Q: The target is metallo-beta-lactamase domain-containing protein 1, from Amniota.

Target sequence: MSLPRPPPPPPSRPVHTAPLGLSRIPGAPYAVEVLQEGYSRALPDGSTQADGSVTLLRGPRLTLVDTGGALGAGAAAGAAGSPGGAPGDISHVVCTHGHSDHAGNLNLFPGATLLVGFDLSQGEGLYLPHGLGSGAPYPIDPGHVEVLPTPGHTAAHTSVLVRGTALGTVLVAGDLFEREGDEGAWQALSEDPARQERSRRQALALADVVIPGHGPPFRVLRVGGAPSGAGSSQGQPVGGGDTSHP

Starting nanobody, numbered sequentially along the chain: QVQLQESGGGLVQAGGSLRLSCAASGRTSSIEAMGWFRQAPGKEREFVAAIFFIIRGTKYVDSVKGRFTISRDNSKNTVYLEMNSLKPEDTAVYYCGAVERWRGPANRPEGYDYWGQGTQVTVSS

A: All structures and binding changes here are computed predictions, not experimental observations.

Q: What happens when the nanobody takes Phe52→Tyr and Lys59→Asp in CDR2, with Pro105→Glu in CDR3?

A: A large predicted loss, so the starting design stays. In that design, Phe52 rests against the target's Gln202, Ala205 and Leu206, Lys59 lies against Leu206 and hydrogen-bonds to its backbone, and Pro105 touches the target's Arg222. The candidate cannot be placed reliably on the target. A hydroxyl on the ring might suit that largely apolar patch poorly, and aspartate cannot donate lysine's hydrogen bond, but the mutations cannot be judged separately.

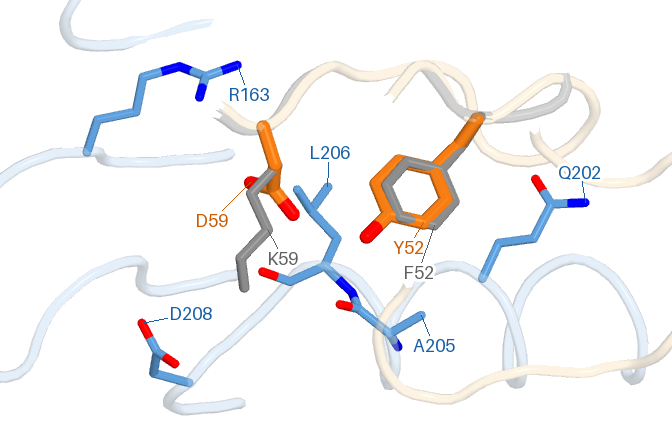
Lys59→Asp and Phe52→Tyr are overlaid on the earlier pose near Gln202, Ala205 and Leu206, with old side chains gray, new ones orange and target residues blue. Throughout, dashed lines are the polar contacts of just the one model drawn; only those that persist from model to model count as bonds in the text.

Q: And Glu32→Leu, in CDR1?

A: The predicted loss is large, and the mutation is dropped. Glu32 forms salt bridges with the target's Arg198 and Arg201, and it both touches Gln202 and hydrogen-bonds to it through the backbone. With leucine, no dependable binding arrangement emerges. The likely reason is that a neutral, greasy side chain leaves these arginines without their acidic partner.

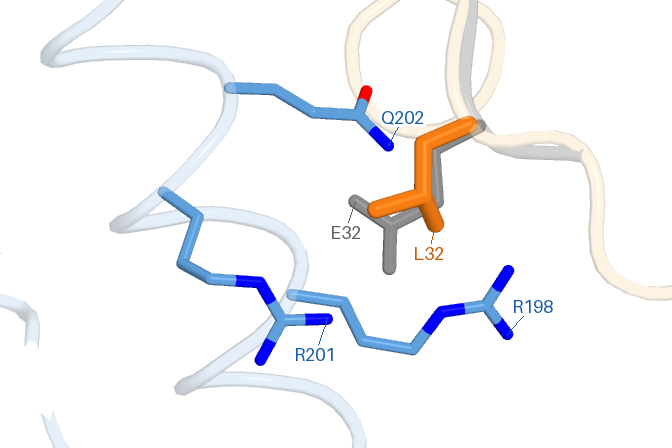
Glu32→Leu is overlaid on the earlier pose beside the target's Arg198, Arg201 and Gln202.

Q: What about Phe52→Trp on its own?

A: It brings a large predicted loss and is not kept. Phenylalanine's contacts with the target's Gln202, Ala205 and Leu206 give way to a complex too uncertain to describe. Tryptophan is still aromatic, but it is larger and carries a polar NH, so this patch of helix probably needs a close match in shape.

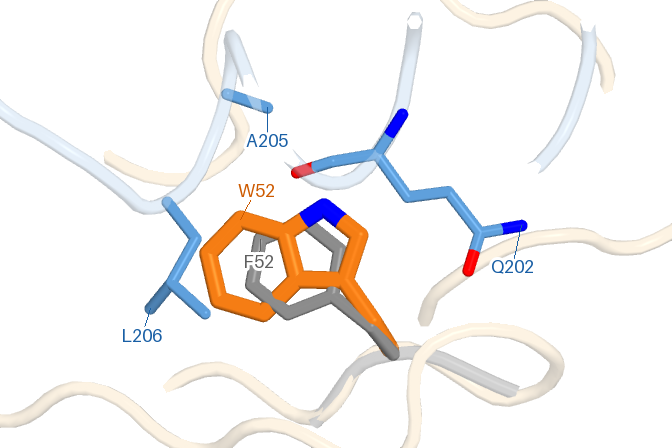
Phe52→Trp is overlaid on the earlier pose against the target's Gln202, Ala205 and Leu206.

Q: How does Ile54→Leu, in CDR2, fare?

A: It gives a predicted gain and becomes the best design so far. Isoleucine lies against the target's Pro151, Arg198 and Gln202. Leucine keeps Pro151, Arg198 and the backbone hydrogen bond to Gln202, while exchanging its packing on Gln202 for Arg195 and Ser199. Branching one carbon farther from the backbone may fit this stretch of helix better. The gain comes even though the nanobody's Glu32 loses its Arg198 salt bridge and its hydrogen bond to Gln202, and its Ile55 leaves Leu206.

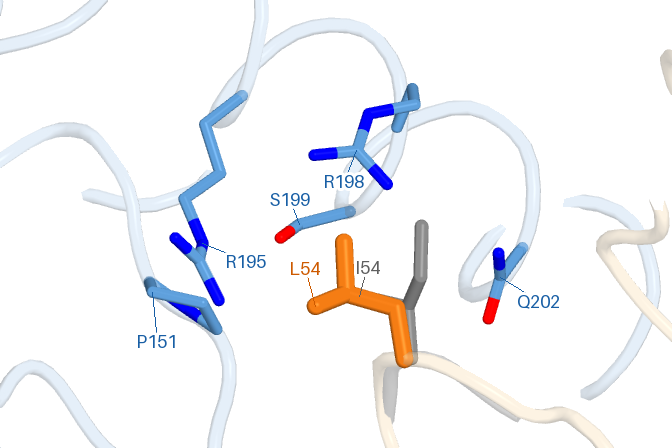
Ile54→Leu is shown among the target's Pro151, Arg195, Arg198, Ser199 and Gln202.

Q: With Leu54 in place, what does Trp102→Phe do in CDR3?

A: The result is a predicted gain, so Phe102 is carried forward too. Tryptophan covers the target's Arg201, Gln202 and Ala205, whereas phenylalanine touches only Gln202 and Ala205, and the nanobody shifts position. The smaller ring may let the loop settle more comfortably against the helix, though the contacts alone do not explain the improvement.

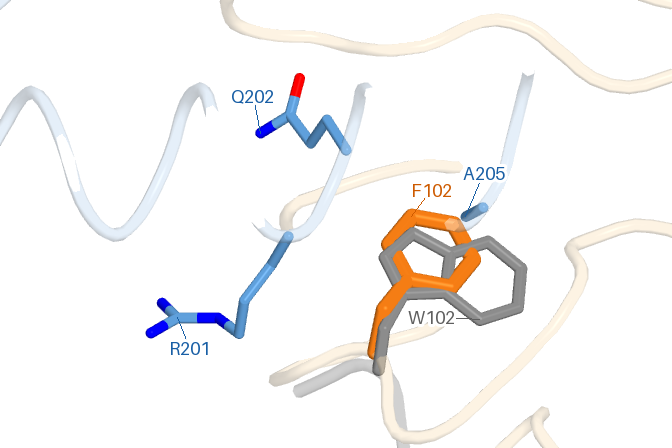
Trp102→Phe is shown beside the target's Arg201, Gln202 and Ala205.

Q: Suppose Leu54→Thr, Ile55→His and Pro105→Ile are made together?

A: That candidate suffers a large predicted loss and is set aside. In the best design so far, Leu54 fits among the target's Pro151, Arg195, Arg198 and Ser199, and Ile55 meets Thr150, Ser199 and Gln202. Both make backbone hydrogen bonds to Gln202, while Pro105 touches Arg222. The candidate has no credible placement. Making both hydrophobic CDR2 residues more polar plausibly weakens their packing, but Ile105 could also contribute.

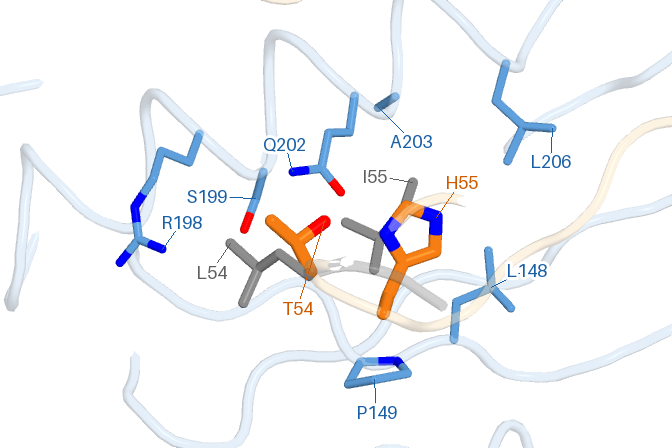
Leu54→Thr and Ile55→His are overlaid on the earlier pose near the target's Pro149, Arg198, Ser199 and Gln202.

Q: What comes of Pro105→Arg alone?

A: Predicted binding is essentially unchanged, so proline stays. Instead of proline's contact with the target's Arg222, arginine reaches Val15 and Val220, hydrogen-bonds to the backbones of Leu204 and Ala207, and forms a salt bridge with Asp208, in a shifted pose. Its positive tip suits backbone carbonyls and an acid, but the cost of ordering a long side chain and taking it out of water may offset those bonds.

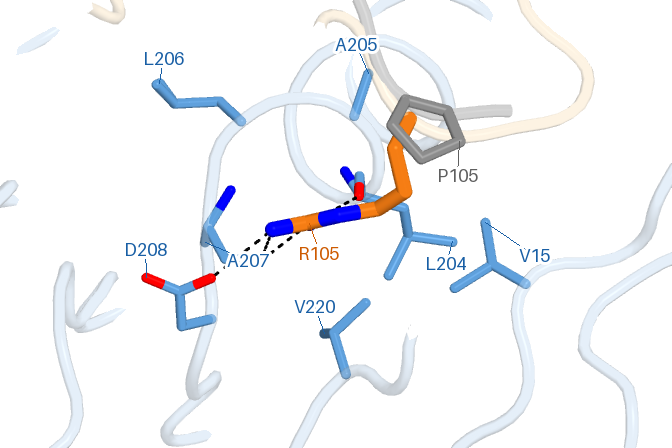
Pro105→Arg is shown with the target's Val15, Leu204, Ala207, Asp208 and Val220.

Q: And Arg103→Thr, also in CDR3?

A: Neither a gain nor a loss is predicted, and it is not adopted. Arginine only grazes the target's Val15, and threonine, with the nanobody slightly differently placed, brushes Arg13 and Val15. Neither side chain appears to contribute much in this setting.

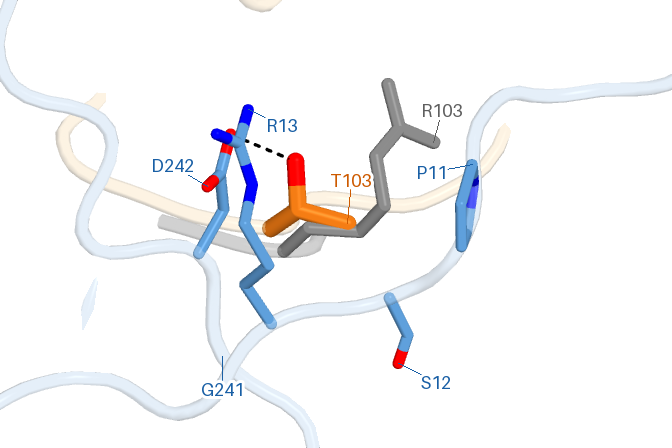
Arg103→Thr is shown near the target's Pro11, Ser12 and Arg13.

Q: How about Phe52→Ser with Arg103→Asn?

A: A large predicted loss rules this pair out. Phe52 had covered the target's Gln202, Ala205 and Leu206, while Arg103 had hardly reached Val15, and the new complex is too uncertain to read. Removing the ring is the likelier cause, since position 103 tolerates threonine, but asparagine there is not tested alone.

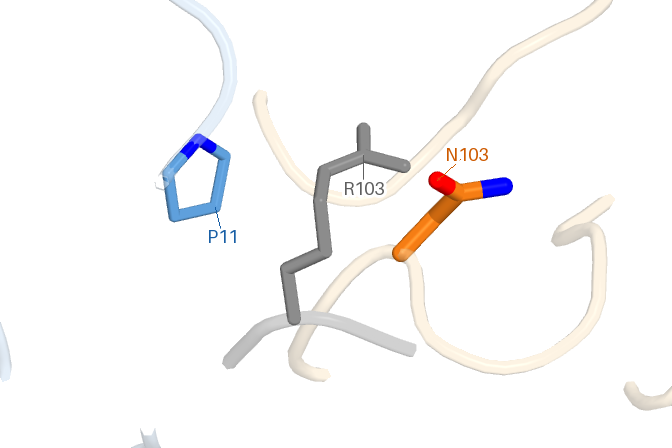
Arg103→Asn is overlaid on the earlier pose near the target's Pro11.

Q: What if Arg56→Gly, in CDR2, accompanies Pro105→Arg?

A: The prediction stays about level, and the best design so far is retained. Arg56 lies against the target's Gly135 and Pro137, which glycine merely skims, so that packing seems dispensable. The pose moves, and Arg105, replacing the proline next to Arg222, only brushes the target's Arg13. Its bonds around Asp208 evidently do not form in every context.

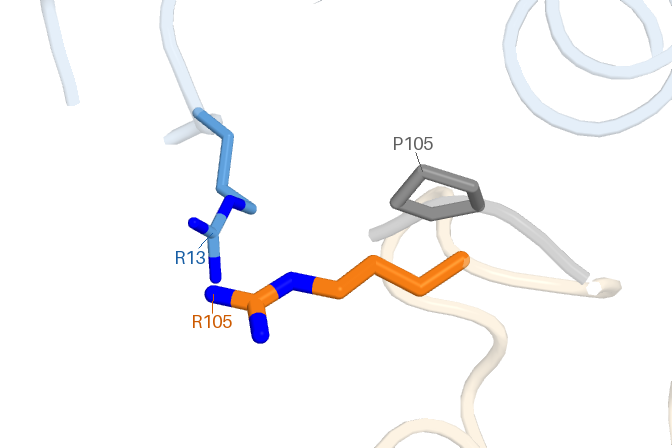
Pro105→Arg is shown near the target's Arg13, with the old binder overlaid on the new pose.

Q: What is the effect of Arg108→Lys in CDR3?

A: No real change is predicted, so Arg108 remains. It has only glancing contact with the target's loop from Arg222 to Gly225, and lysine makes no lasting contact in the adjusted pose. A swap that preserves charge at the edge of the interface probably has little to alter.

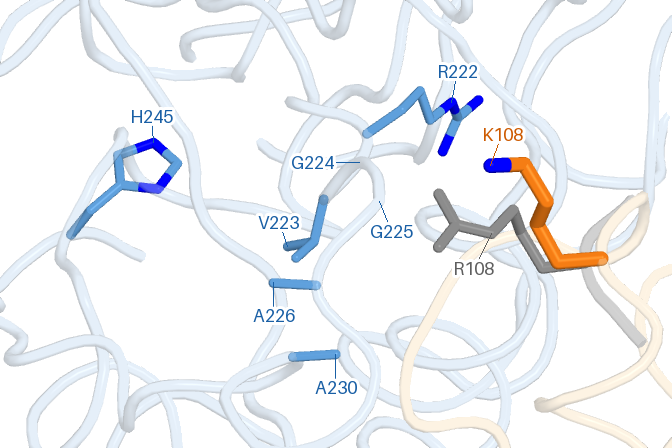
Arg108→Lys is shown near the target's Arg222, Val223, Gly224 and Gly225.

Q: And Arg56→Gly, Arg103→Thr and Pro105→Arg all at once?

A: Together they yield a predicted gain, and all three enter the best design so far. The nanobody repositions, with Gly56 only skimming the target's Gly135 and Pro137 where arginine had packed. Thr103 lightly touches Arg13 and Pro14 as well as Val15. Arg105 trades proline's Arg222 contact for packing on Val15 and Val220, hydrogen bonds to the Leu204 and Ala207 backbones, and the Asp208 salt bridge. Thr103 alone and the other two as a pair are each neutral, so the benefit seems to depend on the combination. Perhaps shedding the other arginines helps the loop seat Arg105 at lower cost.

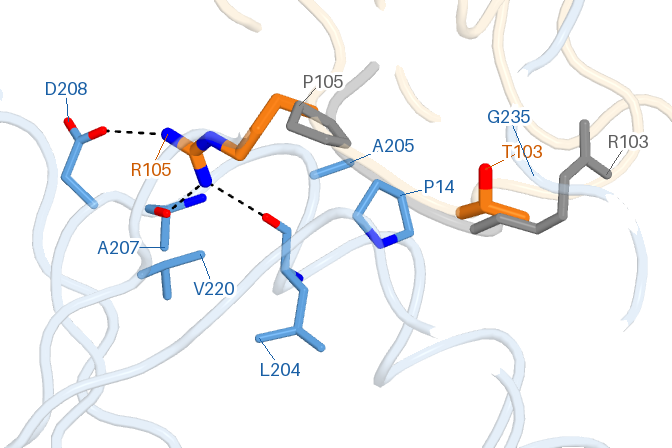
Pro105→Arg and Arg103→Thr are shown with the target's Pro14, Leu204, Ala207, Asp208 and Val220.

Q: From there, what do Phe52→Gln, Arg105→Lys and Arg108→Met do?

A: They cause a large predicted loss, and none is kept. No trustworthy complex is obtained. Glutamine removes the ring from the target's Gln202, Ala205 and Leu206, and lysine may be unable to bridge Leu204, Ala207 and Asp208 as arginine does. Methionine removes a positive charge near the target's Arg222, but any benefit is hidden. Phe52 is again a suspect, though the causes cannot be separated.

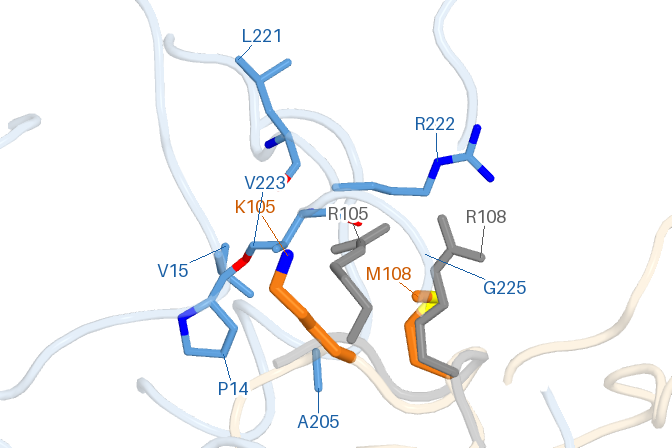
Arg105→Lys and Arg108→Met are overlaid on the earlier pose near the target's Val15, Ala205 and Arg222.

Q: What about Gly57→Ala in CDR2 with Asn107→Asp in CDR3?

A: This pair earns a predicted gain and is carried forward. Gly57 only brushes the target's Pro137, Leu148 and Leu206, whereas alanine's methyl rests on Leu148. Asn107 has no stable partner, but aspartate forms a salt bridge with the target's Arg222. As the pose shifts, the nanobody's Arg105 adds contact with Ala205. Its Thr58 loses a side-chain hydrogen bond to Arg163, and its Lys59 loses the bond to Leu206 and approaches the like-charged Arg222. Both mutations suit their surroundings chemically, and neither can claim the credit alone.

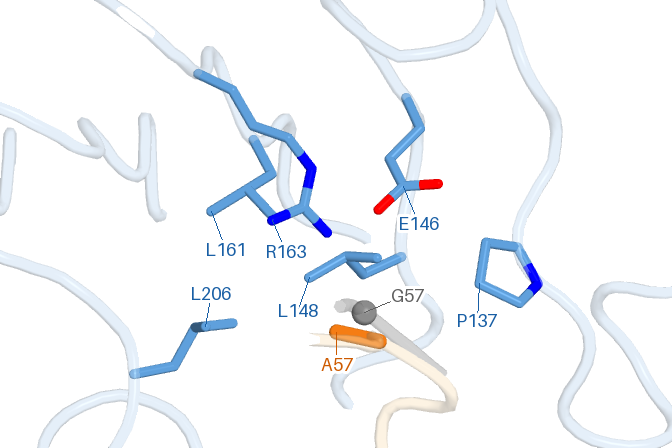
Gly57→Ala is shown near the target's Pro137, Leu148, Arg163 and Leu206.

Q: And Arg101→Glu with Arg105→Pro, both in CDR3?

A: Predicted binding holds about steady, so neither is adopted. Arg101 pairs with the target's Glu197 but lies against the like-charged Arg201, while glutamate forms a salt bridge with Arg201 instead. Proline gives up Arg105's contacts with Leu204, Ala205, Ala207, Asp208 and Val220 and returns to Arg222. The pose shifts, and the nanobody's Asp107 loses its salt bridge, although Lys59 and position 105 no longer place positive charge near Arg222. Relieved repulsion may balance the lost bonds.

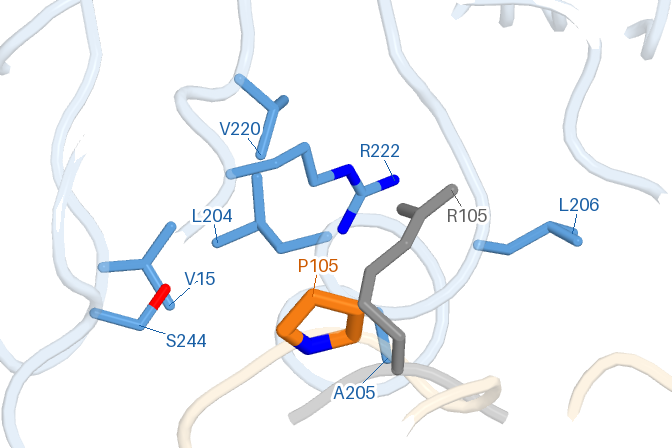
Arg105→Pro is shown near the target's Val15, Leu204, Ala205, Val220 and Arg222.

Q: Which design is best overall?

A: The one carrying Ile54→Leu, Arg56→Gly, Gly57→Ala, Trp102→Phe, Arg103→Thr, Pro105→Arg and Asn107→Asp. It shows a large predicted gain over the start, with a confidently modelled interface.

Final sequence: QVQLQESGGGLVQAGGSLRLSCAASGRTSSIEAMGWFRQAPGKEREFVAAIFFLIGATKYVDSVKGRFTISRDNSKNTVYLEMNSLKPEDTAVYYCGAVERFTGRADRPEGYDYWGQGTQVTVSS

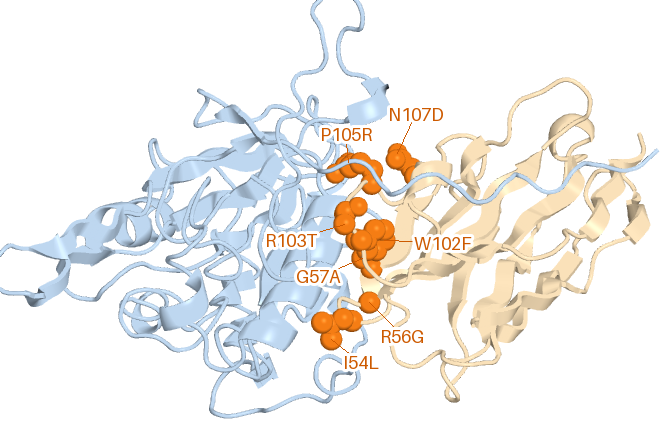
The whole final complex has the target in pale blue and the nanobody in pale orange, with side chains that differ from the start as orange spheres.

Q: What does this target want from a binder?

A: The predictions favor well-fitted hydrophobic side chains along the target's helix from Arg195 to Leu206. On the nanobody, that means phenylalanine at 52, leucine at 54 and phenylalanine rather than tryptophan at 102, with Ile55 retained beside them.

Around that core, they favor an acid at 32 facing the target's Arg201. Arg105 reaching Asp208 and the neighboring backbone is favored in company with Gly56 and Thr103, and Ala57 against Leu148 is favored together with Asp107 opposite Arg222. Position 108 accepts either arginine or lysine.

They argue against a hydrophobic replacement for Glu32 and against disturbing Phe52, since every candidate that changes it has a large predicted loss, although only tryptophan is tested alone. Polar replacements at 54 and 55 also look risky, and extra contacts do not by themselves ensure stronger predicted binding.